Student: The target is the PDZ domain of mouse GIPC1: EVEVFKSEEALGLTITDNGAGYAFIKRIKEGSVIDHIQLISVGDMIEAINGQSLLGCRHYEVARLLKELPRGRTFTLKLTE

The starting antibody Fv, numbered sequentially along each chain, is: VH: EVQLVESGGGLVQPKGSLKLSCAASGFTFSNQGMNWVRQAPGKGLEWVARISNKDNNYVTYYADSVKDRFTISRDDSQSMLYLQMNNLKTEDTAMYYCVRYSRAYWGQGTSVTVSS VL: DIQMTQSPASLSASVGETVTITCRASGNAKYYVAWFQQKQGKSPQLLVYNAKNLADGVPSRFSGSGSGTQYSLKINSLQPEDFGSYYCQHAYVGTLTFGGGTKLEIK

In silico complex, binder last:
């Protein structure tokens, strides 16, 4: 798990899915909140946000959940390489 | 298994040139920003240069100490990172590391000695 | 650019002691601070990222703290394998800055 402080409205992630219930990081914008986190990489699968499983979610549902997280607070991502 | 293997180091005279290479394996190279970091003998770590990934348009960044003398480049088809070093100075003597920032992968380094 | 001033430059301690290494940033580093351990003859290894988060496999006796311009690495109950050099790193928009290093030696 990785803790992320949402200091900006945009995290810098582009998310996609494989159609089989797995969402993963397609792109990370350079200089973004996510880009500064050494343990996050393009190609990582996003398994959970704040402990809530994302298995079966489409990429746009995951992106909406991340967008809705409050700015100025920490959240957790469970990632699998 | 992620591996970064540097080569091309050696002994060179001041004002000479040298090109370092880093062969990457075990990951999709085109997805990752890459860096060179150096360490002079008995000294601390000094960042040298970065080149961003394909999706971020291969933007380059340099430390002031090497700007206009060093050029970082990459060949994604061969998974190679390069550092062209021109107009070398004795203060460029160091171990040079190939570094992937994401997940903090470091190679074992290649040694460069700039001496008359 | 933000400069990282690391102190002390060297430190002697005994197994079982607790030590603290500090880095002062020349401006607000915004928690984008990492700590690395380098053993002699080896490449650096990540200990802490985002100022306080332990990297995978790092023992819990290591901890990071700080905010703004002041950041610290604390090592509780030193073990023989903890001796070596330590560096803070700040990351900013495609660039990296390292502190000057702290050599931790056995007393």
């Amino acid at each position: 798990e990785v803790e992320v402080f949402k200091s900006e409205e945009a995290l810098g992630l582009t998310i996609t899915d494989n159609g089989a219930g797995y969402a993963f990081i397609k792109r990370i914008k350079e200089g973004s909140v996510i880009d500064h986190i050494q343990l996050i990489s393009v190609g990582d699968m996003i398994e959970a946000i704040n402990g809530q499983s994302l298995l079966g979610c489409r990429h746009y549902e995951v992106a909406r959940l991340l967008k809705e997280l409050p700015r100025g607070r920490t959240f957790t991502l469970k990632l699998t390489e | 298994e992620v591996q970064l293997v540097e080569s091309g180091g050696g002994l060179v005279q001041p004002k000479g040139s040298l090109k370092l290479s880093c062969a990457a394996s075990g990951f999709t190279f085109s997805n990752q920003g890459m860096n060179w970091v150096r360490q002079a003998p008995g000294k601390g770590l000094e960042w040298v240069a970065r080149i961003s990934n394909k999706d971020n348009n291969y933007v380059t960044y340099y430390a002031d100490s090497v700007k206009d003398r060093f050029t970082i480049s990459r060949d994604d088809s061969q998974s190679m990172l390069y550092l062209q070093m021109n107009n070398l100075k004795t203060e460029d003597t160091a171990m040079y590391y190939c570094v992937r920032y994401s997940r903090a992968y470091w190679g074992q380094g290649t040694s460069v000695t700039v001496s008359s | 650019d933000i400069q990282m001033t690391q102190s002390p430059a060297s430190l002697s301690a005994s197994v079982g002691e607790t030590v603290t290494i500090t880095c002062r940033a020349s401006g607000n580093a915004k928690y984008y601070v990492a700590w690395f351990q380098q053993k002699q003859g080896k490449s650096p290894q990540l200990l802490v990222y985002n100022a306080k988060n332990l990297a995978d496999g790092v023992p819990s006796r290591f901890s990071g703290s700080g905010s703004g311009t002041q950041y610290s690495l604390k090592i509780n109950s030193l073990q023989p394998e903890d001796f070596g050099s330590y560096y803070c790193q700040h990351a900013y928009v495609g660039t990296l800055t390292f502190g000057g290093g702290t050599k931790l030696e056995i007393k």

Tutor: All structures and changes in binding here are predictions, not measurements.

Student: What do the light-chain swaps L:A34T and L:N53Y do?

Tutor: Together they are predicted to boost binding. In CDR-L1, L:Ala34 only grazes target Gln38, whereas threonine's hydroxyl allows a hydrogen bond to it. In CDR-L2, the larger L:Tyr53 rests against target Glu3, which asparagine scarcely reaches. Either could explain the gain, which comes despite heavy-chain H:Tyr101 losing target His36. This variant becomes the reference, our running best.

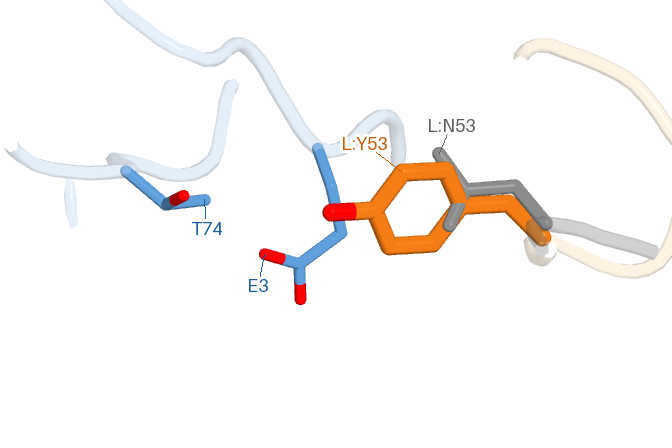
L:N53Y beside target Glu3 and Thr74, with the old side chain gray, the new one orange and target residues blue. In every panel, a dashed line is a polar contact in that particular model; the text counts only contacts that most of the models share.

Student: How about H:Y105E with L:Y32R?

Tutor: The pair is predicted to diminish binding. L:Tyr32 lies against target His36, and H:Tyr105 brushes target Glu81. The variant has no reliable pose, so I can only suggest that losing the ring contact, or putting like charges together, is costly.

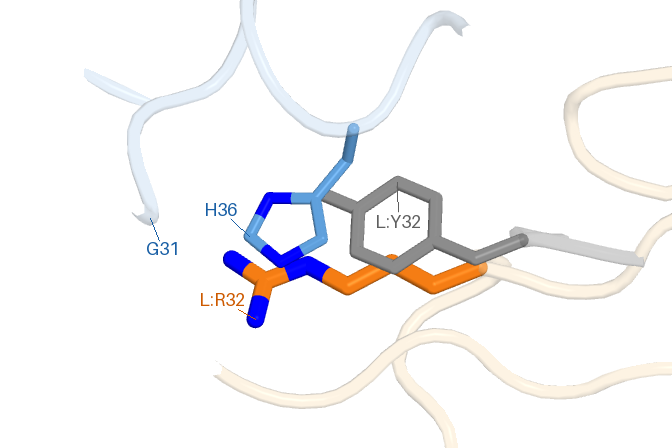
L:Y32R with target Gly31 and His36.

Student: And H:Y101P with L:Y53N?

Tutor: They are predicted to diminish binding sharply. In CDR-H3, H:Tyr101 touches target Gln38 and hydrogen-bonds to it through its own backbone. Proline lacks a backbone NH and constrains the loop, while L:Asn53 gives up the ring against target Glu3. Both may matter, but the new pose is uncertain.

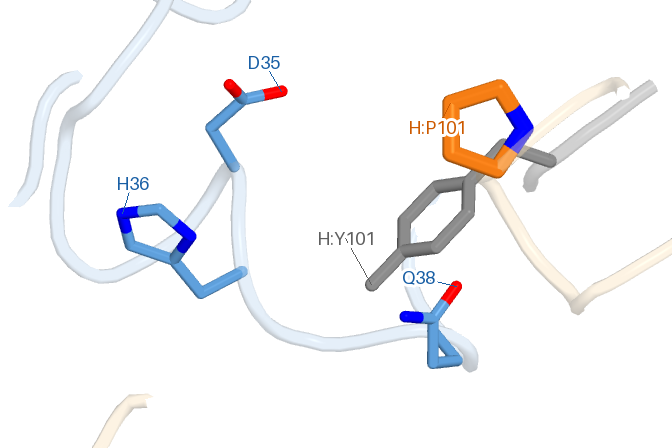
H:Y101P with target Asp35, His36 and Gln38.

Student: What happens with H:R103Q and L:G94S?

Tutor: Expect them to diminish binding greatly. H:Arg103 forms salt bridges with target Asp44 and Glu81 and hydrogen bonds to the backbone of target Gln38 and Leu39. Neutral glutamine cannot form salt bridges, making it the likelier cause, as L:Gly94 only skims target Glu30. No trustworthy pose confirms this.

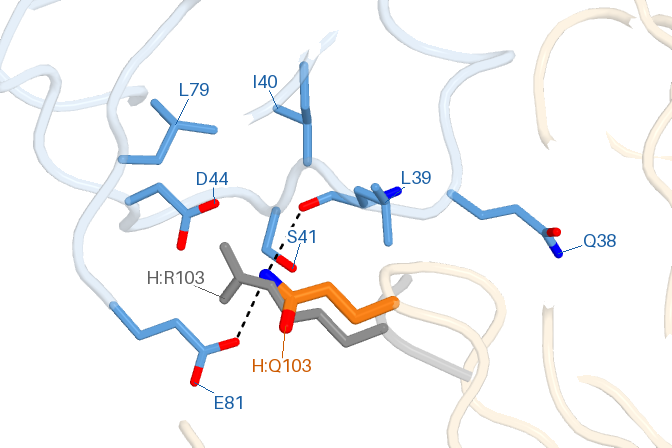
H:R103Q among target residues including Gln38, Leu39, Asp44 and Glu81.

Student: Suppose we combine H:S52K, H:R100W, H:Y101F and L:Y32D?

Tutor: That set is predicted to diminish binding severely. It alters residues that hydrogen-bond to target Ser41 (H:Arg100), touch target Gln38 (H:Tyr101) and cover target His36 (L:Tyr32), plus H:Ser52 near target Glu30. Without a dependable pose, I cannot divide the blame.

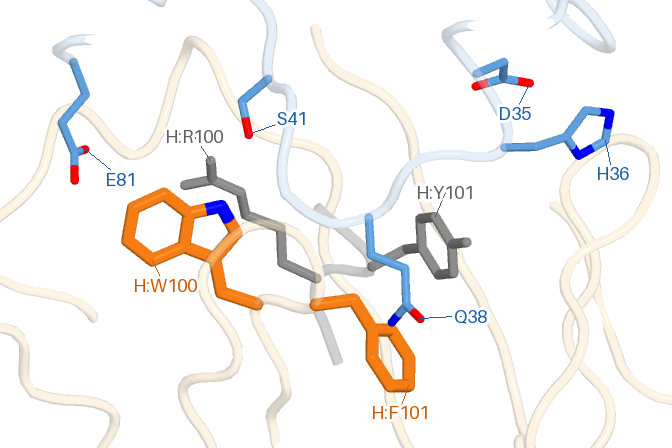
H:Y101F and H:R100W with target Asp35, His36, Gln38, Ser41 and Glu81.

Student: What about L:A91G alone?

Tutor: It is predicted to diminish binding. Both alanine and glycine make only glancing contact with target His36, so contacts don't explain it. Glycine may make CDR-L3 too flexible.

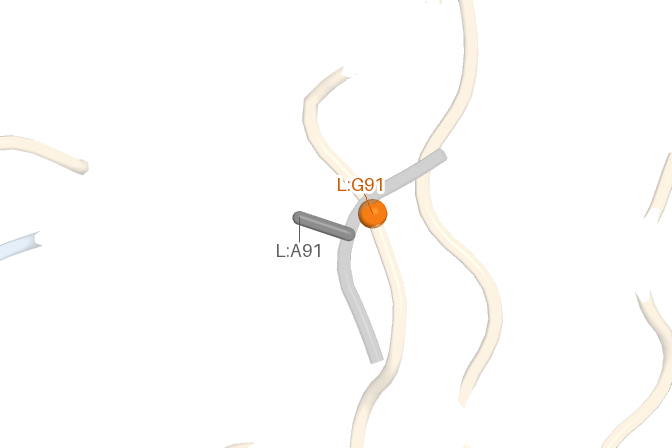
L:A91G, with no target residue near enough to draw.

Student: How do H:Y101L, L:V33I, L:T34A and L:Y53N fare?

Tutor: The prediction is that they diminish binding substantially. They remove the hydroxyl bonded to target Gln38 and the ring against target Glu3, and also replace H:Tyr101 beside Gln38. L:Val33 has no stable target contact to lose. The pose is unresolved, so the individual costs are unknown.

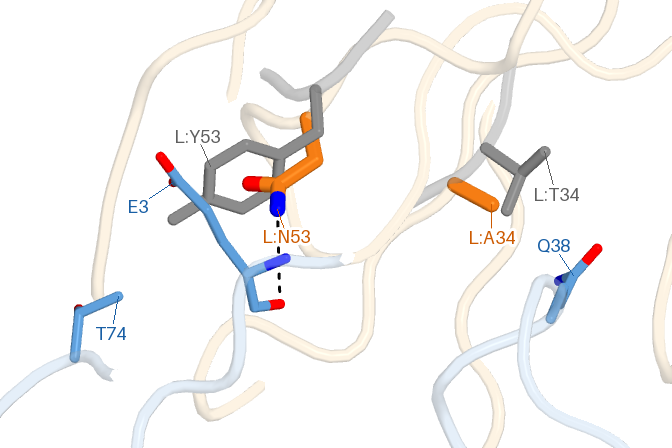
L:Y53N and L:T34A with target Glu3, Gln38 and Thr74.

Student: And L:Y32F with L:Y53K?

Tutor: These are predicted to diminish binding. L:Phe32 keeps the contact with target His36, but L:Lys53 makes no lasting contact, despite the opposite charge of target Glu3. L:Tyr49 also loses target Val2 and Ile37, and new hydrogen bonds elsewhere don't compensate. I infer that L:53 suits a ring better than a flexible charge.

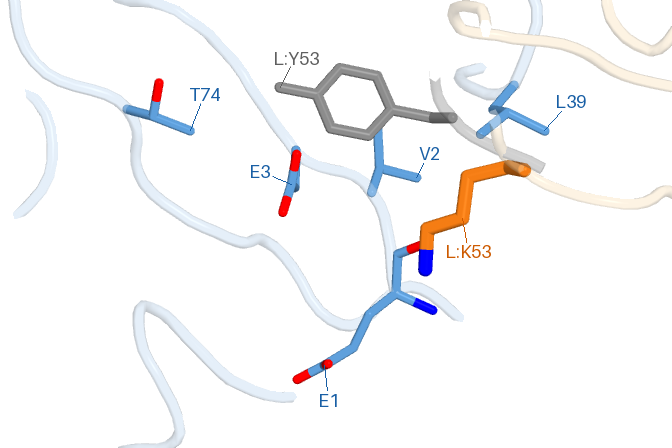
L:Y53K with target Glu1, Val2, Glu3, Leu39 and Thr74.

Student: What comes of H:Q32N, H:D55A, L:Y53N and L:L96W?

Tutor: In the prediction, they diminish binding. Shortening H:Gln32 may break its hydrogen bond to target Ser41, and the ring against target Glu3 goes again. H:Asp55 touches target Arg27, while L:Leu96 has no consistent contact. The variant's pose is too uncertain to single out a swap.

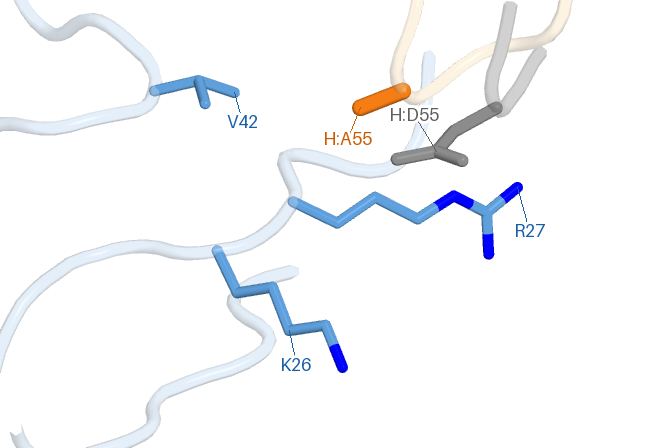
H:D55A with target Lys26, Arg27 and Val42.

Student: How about H:Y101A, L:Y32L, L:N50Q and L:Y53Q?

Tutor: They are predicted to diminish binding heavily. The tyrosines against target Gln38, His36 and Glu3 all disappear, and L:Asn50, lightly touching target His36 through Gln38, lengthens. Losing so much aromatic surface is a plausible cause, though no convincing pose emerges.

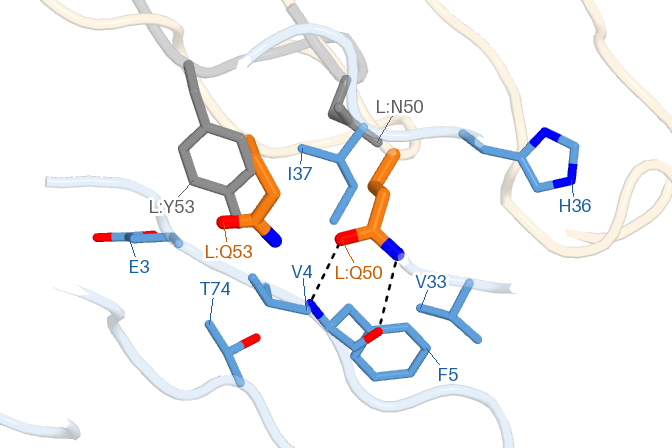
L:N50Q and L:Y53Q with target residues including Glu3, His36, Ile37 and Thr74.

Student: What does L:A55R do?

Tutor: This swap is predicted to boost binding. In CDR-L2, alanine has no regular contact, whereas arginine reaches target Leu39. No salt bridge appears, so its length probably helps through packing. L:Leu46 also gains target Gln38 and L:Tyr53 gains target Thr74, although H:Asn56 loses a hydrogen bond to target Glu30. This is the new reference.

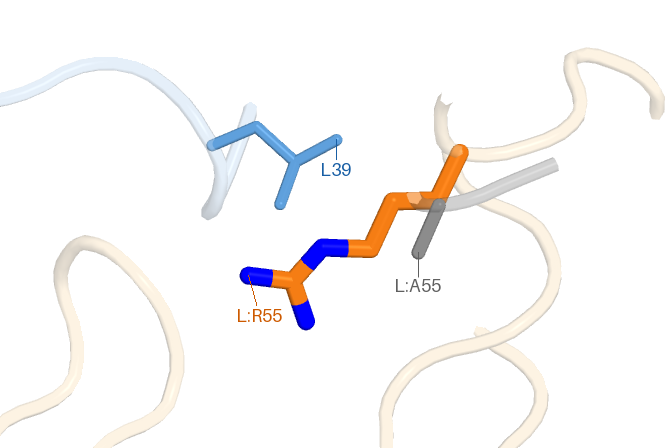
L:A55R with target Leu39.

Student: And H:N31I with H:Y101T?

Tutor: Their predicted effect is to diminish binding. H:Ile31 touches target Val42 just as asparagine does, but H:Thr101 loses the backbone hydrogen bond and most of the contact with target Gln38. H:Arg100 and L:Leu46 lose contacts too. That points toward H:101, without isolating it.

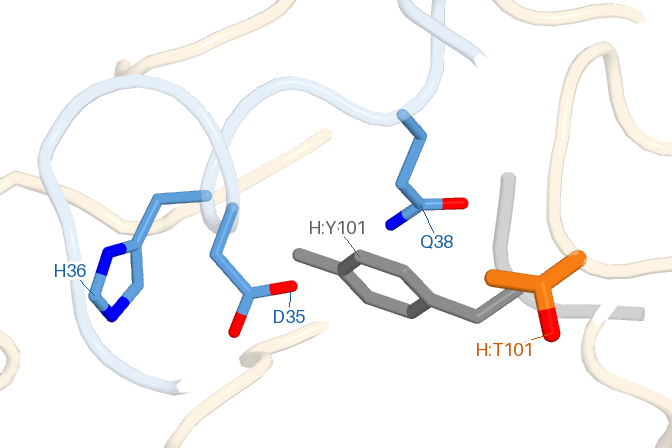
H:Y101T with target Asp35, His36 and Gln38.

Student: What about H:S102Y?

Tutor: Predicted binding stays about the same. Serine hydrogen-bonds to target Ser41; tyrosine instead lies across target Ile40 and Ser41, while H:Arg100 and H:Asn56 also lose hydrogen bonds. Added packing seems to balance the losses, and the reference keeps serine.

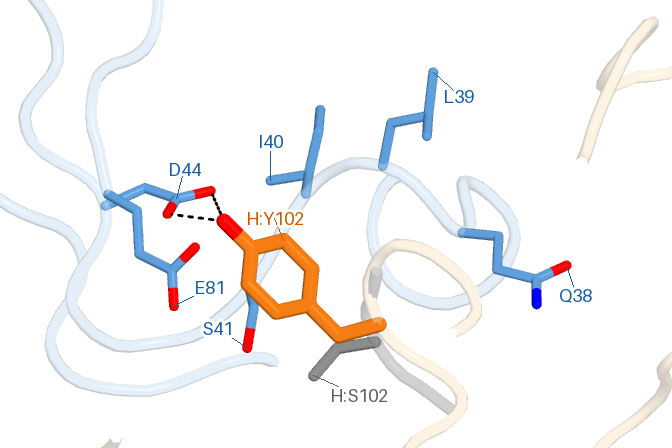
H:S102Y among target residues including Ile40 and Ser41.

Student: How do H:A104P and L:A91N turn out?

Tutor: They are predicted to boost binding, and both enter the reference. L:Ala91, by now hydrogen-bonded through its backbone to target His36, gives way to an asparagine that packs there. H:Pro104, like alanine, hardly meets target Gln38 but may stiffen CDR-H3. That loop trades hydrogen bonds to target Ser41 for one to the backbone of target Ile40 and contact with target Asp35. Neither swap can take sole credit.

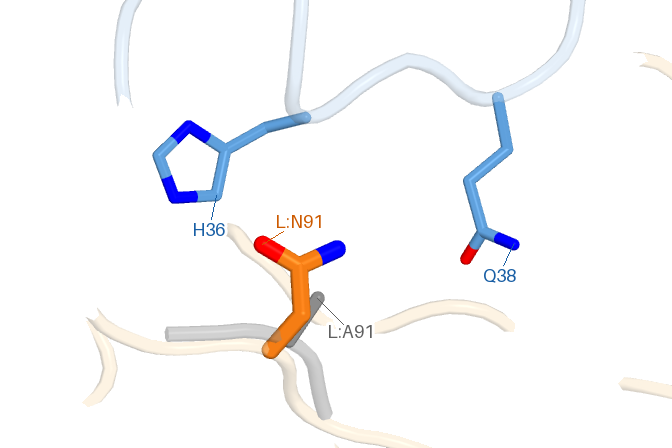
L:A91N with target His36 and Gln38.

Student: And L:Y49F with L:L96F?

Tutor: Those are predicted to diminish binding dramatically. Framework residue L:Tyr49 touches target Val2, Glu3, Ile37 and Leu39 and hydrogen-bonds to Glu3's backbone. Phenylalanine, lacking the hydroxyl, touches only target Gln38 and Leu39, and L:Tyr53 loses Glu3 too. The hydroxyl may anchor this region, though L:Phe96, which loses leucine's faint contact with Gln38, could contribute.

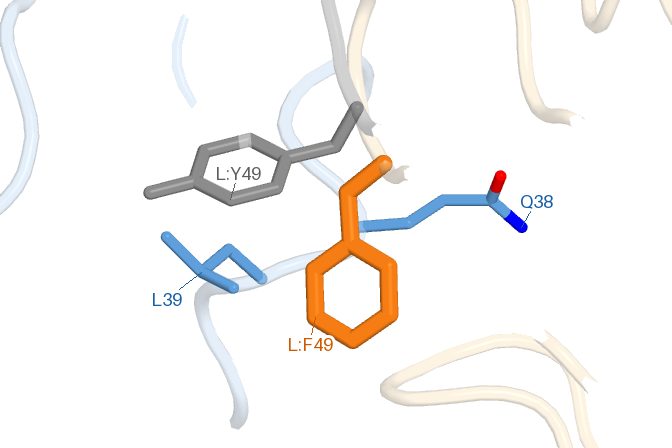
L:Y49F with target Gln38 and Leu39, the old binder overlaid on the new pose.

Student: What about H:G33K, H:D55A, H:N56T and L:K30N?

Tutor: The combination is predicted to boost binding, so it becomes the reference. In CDR-H1, H:Lys33 forms salt bridges with target Glu30 and Asp35, where glycine has no steady contact. In CDR-H2, H:Ala55 still touches target Arg27 and adds a hydrogen bond from its own backbone. H:Thr56 trades asparagine's bonds to the target backbone for a hydrogen bond to Glu30 and packing on Arg27. L:Asn30 gives up a salt bridge with target Glu8. Charge pairing by H:Lys33 is an appealing explanation, but it isn't tested alone.

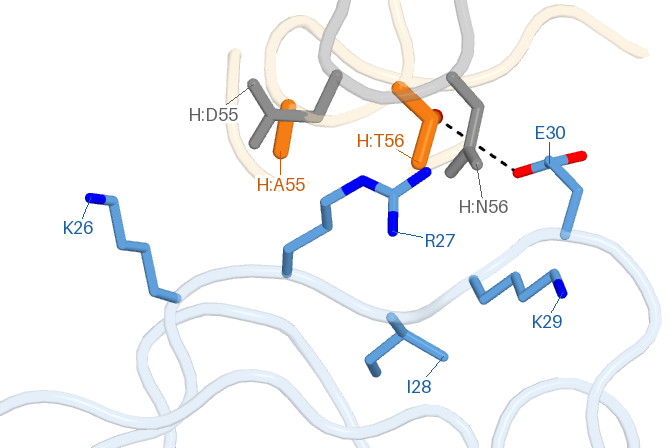
H:N56T and H:D55A beside target Lys26 through Glu30.

Student: Which design is best overall?

Tutor: That last variant, with a confidently modelled interface and far better predicted binding than the start: VH: EVQLVESGGGLVQPKGSLKLSCAASGFTFSNQKMNWVRQAPGKGLEWVARISNKATNYVTYYADSVKDRFTISRDDSQSMLYLQMNNLKTEDTAMYYCVRYSRPYWGQGTSVTVSS VL: DIQMTQSPASLSASVGETVTITCRASGNANYYVTWFQQKQGKSPQLLVYNAKYLRDGVPSRFSGSGSGTQYSLKINSLQPEDFGSYYCQHNYVGTLTFGGGTKLEIK

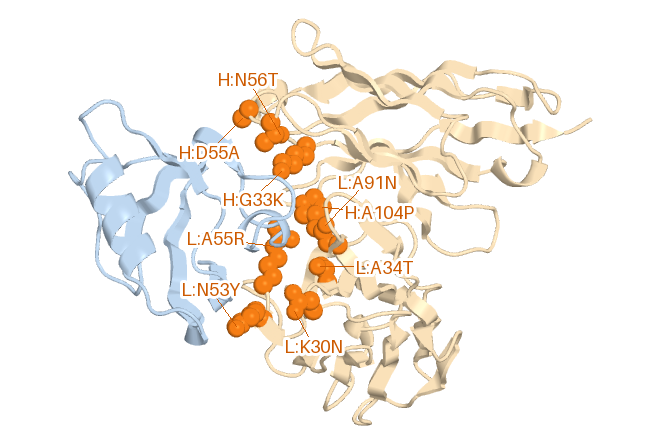
The final complex, target pale blue and binder pale orange, with side chains that differ from the start as orange spheres.

Student: So what does this target want?

Tutor: The predictions favor positive charges facing its acidic patches: H:Arg103 at target Asp44 and Glu81, and H:Lys33 and H:Arg50 at target Glu30 and Asp35. They favor aromatic rings over target His36 (L:Tyr32), Gln38 (H:Tyr101) and Glu3 (L:Tyr53), with L:Tyr49 offering both a ring and a hydroxyl. Long L:Arg55 suits target Leu39, while H:102 accepts serine or tyrosine.

They argue against glycine at L:91, neutralizing H:Arg103, using lysine at L:53, and replacing H:Tyr101 or L:Tyr49. Only the glycine warning rests on a lone swap; the others are inferred from combinations.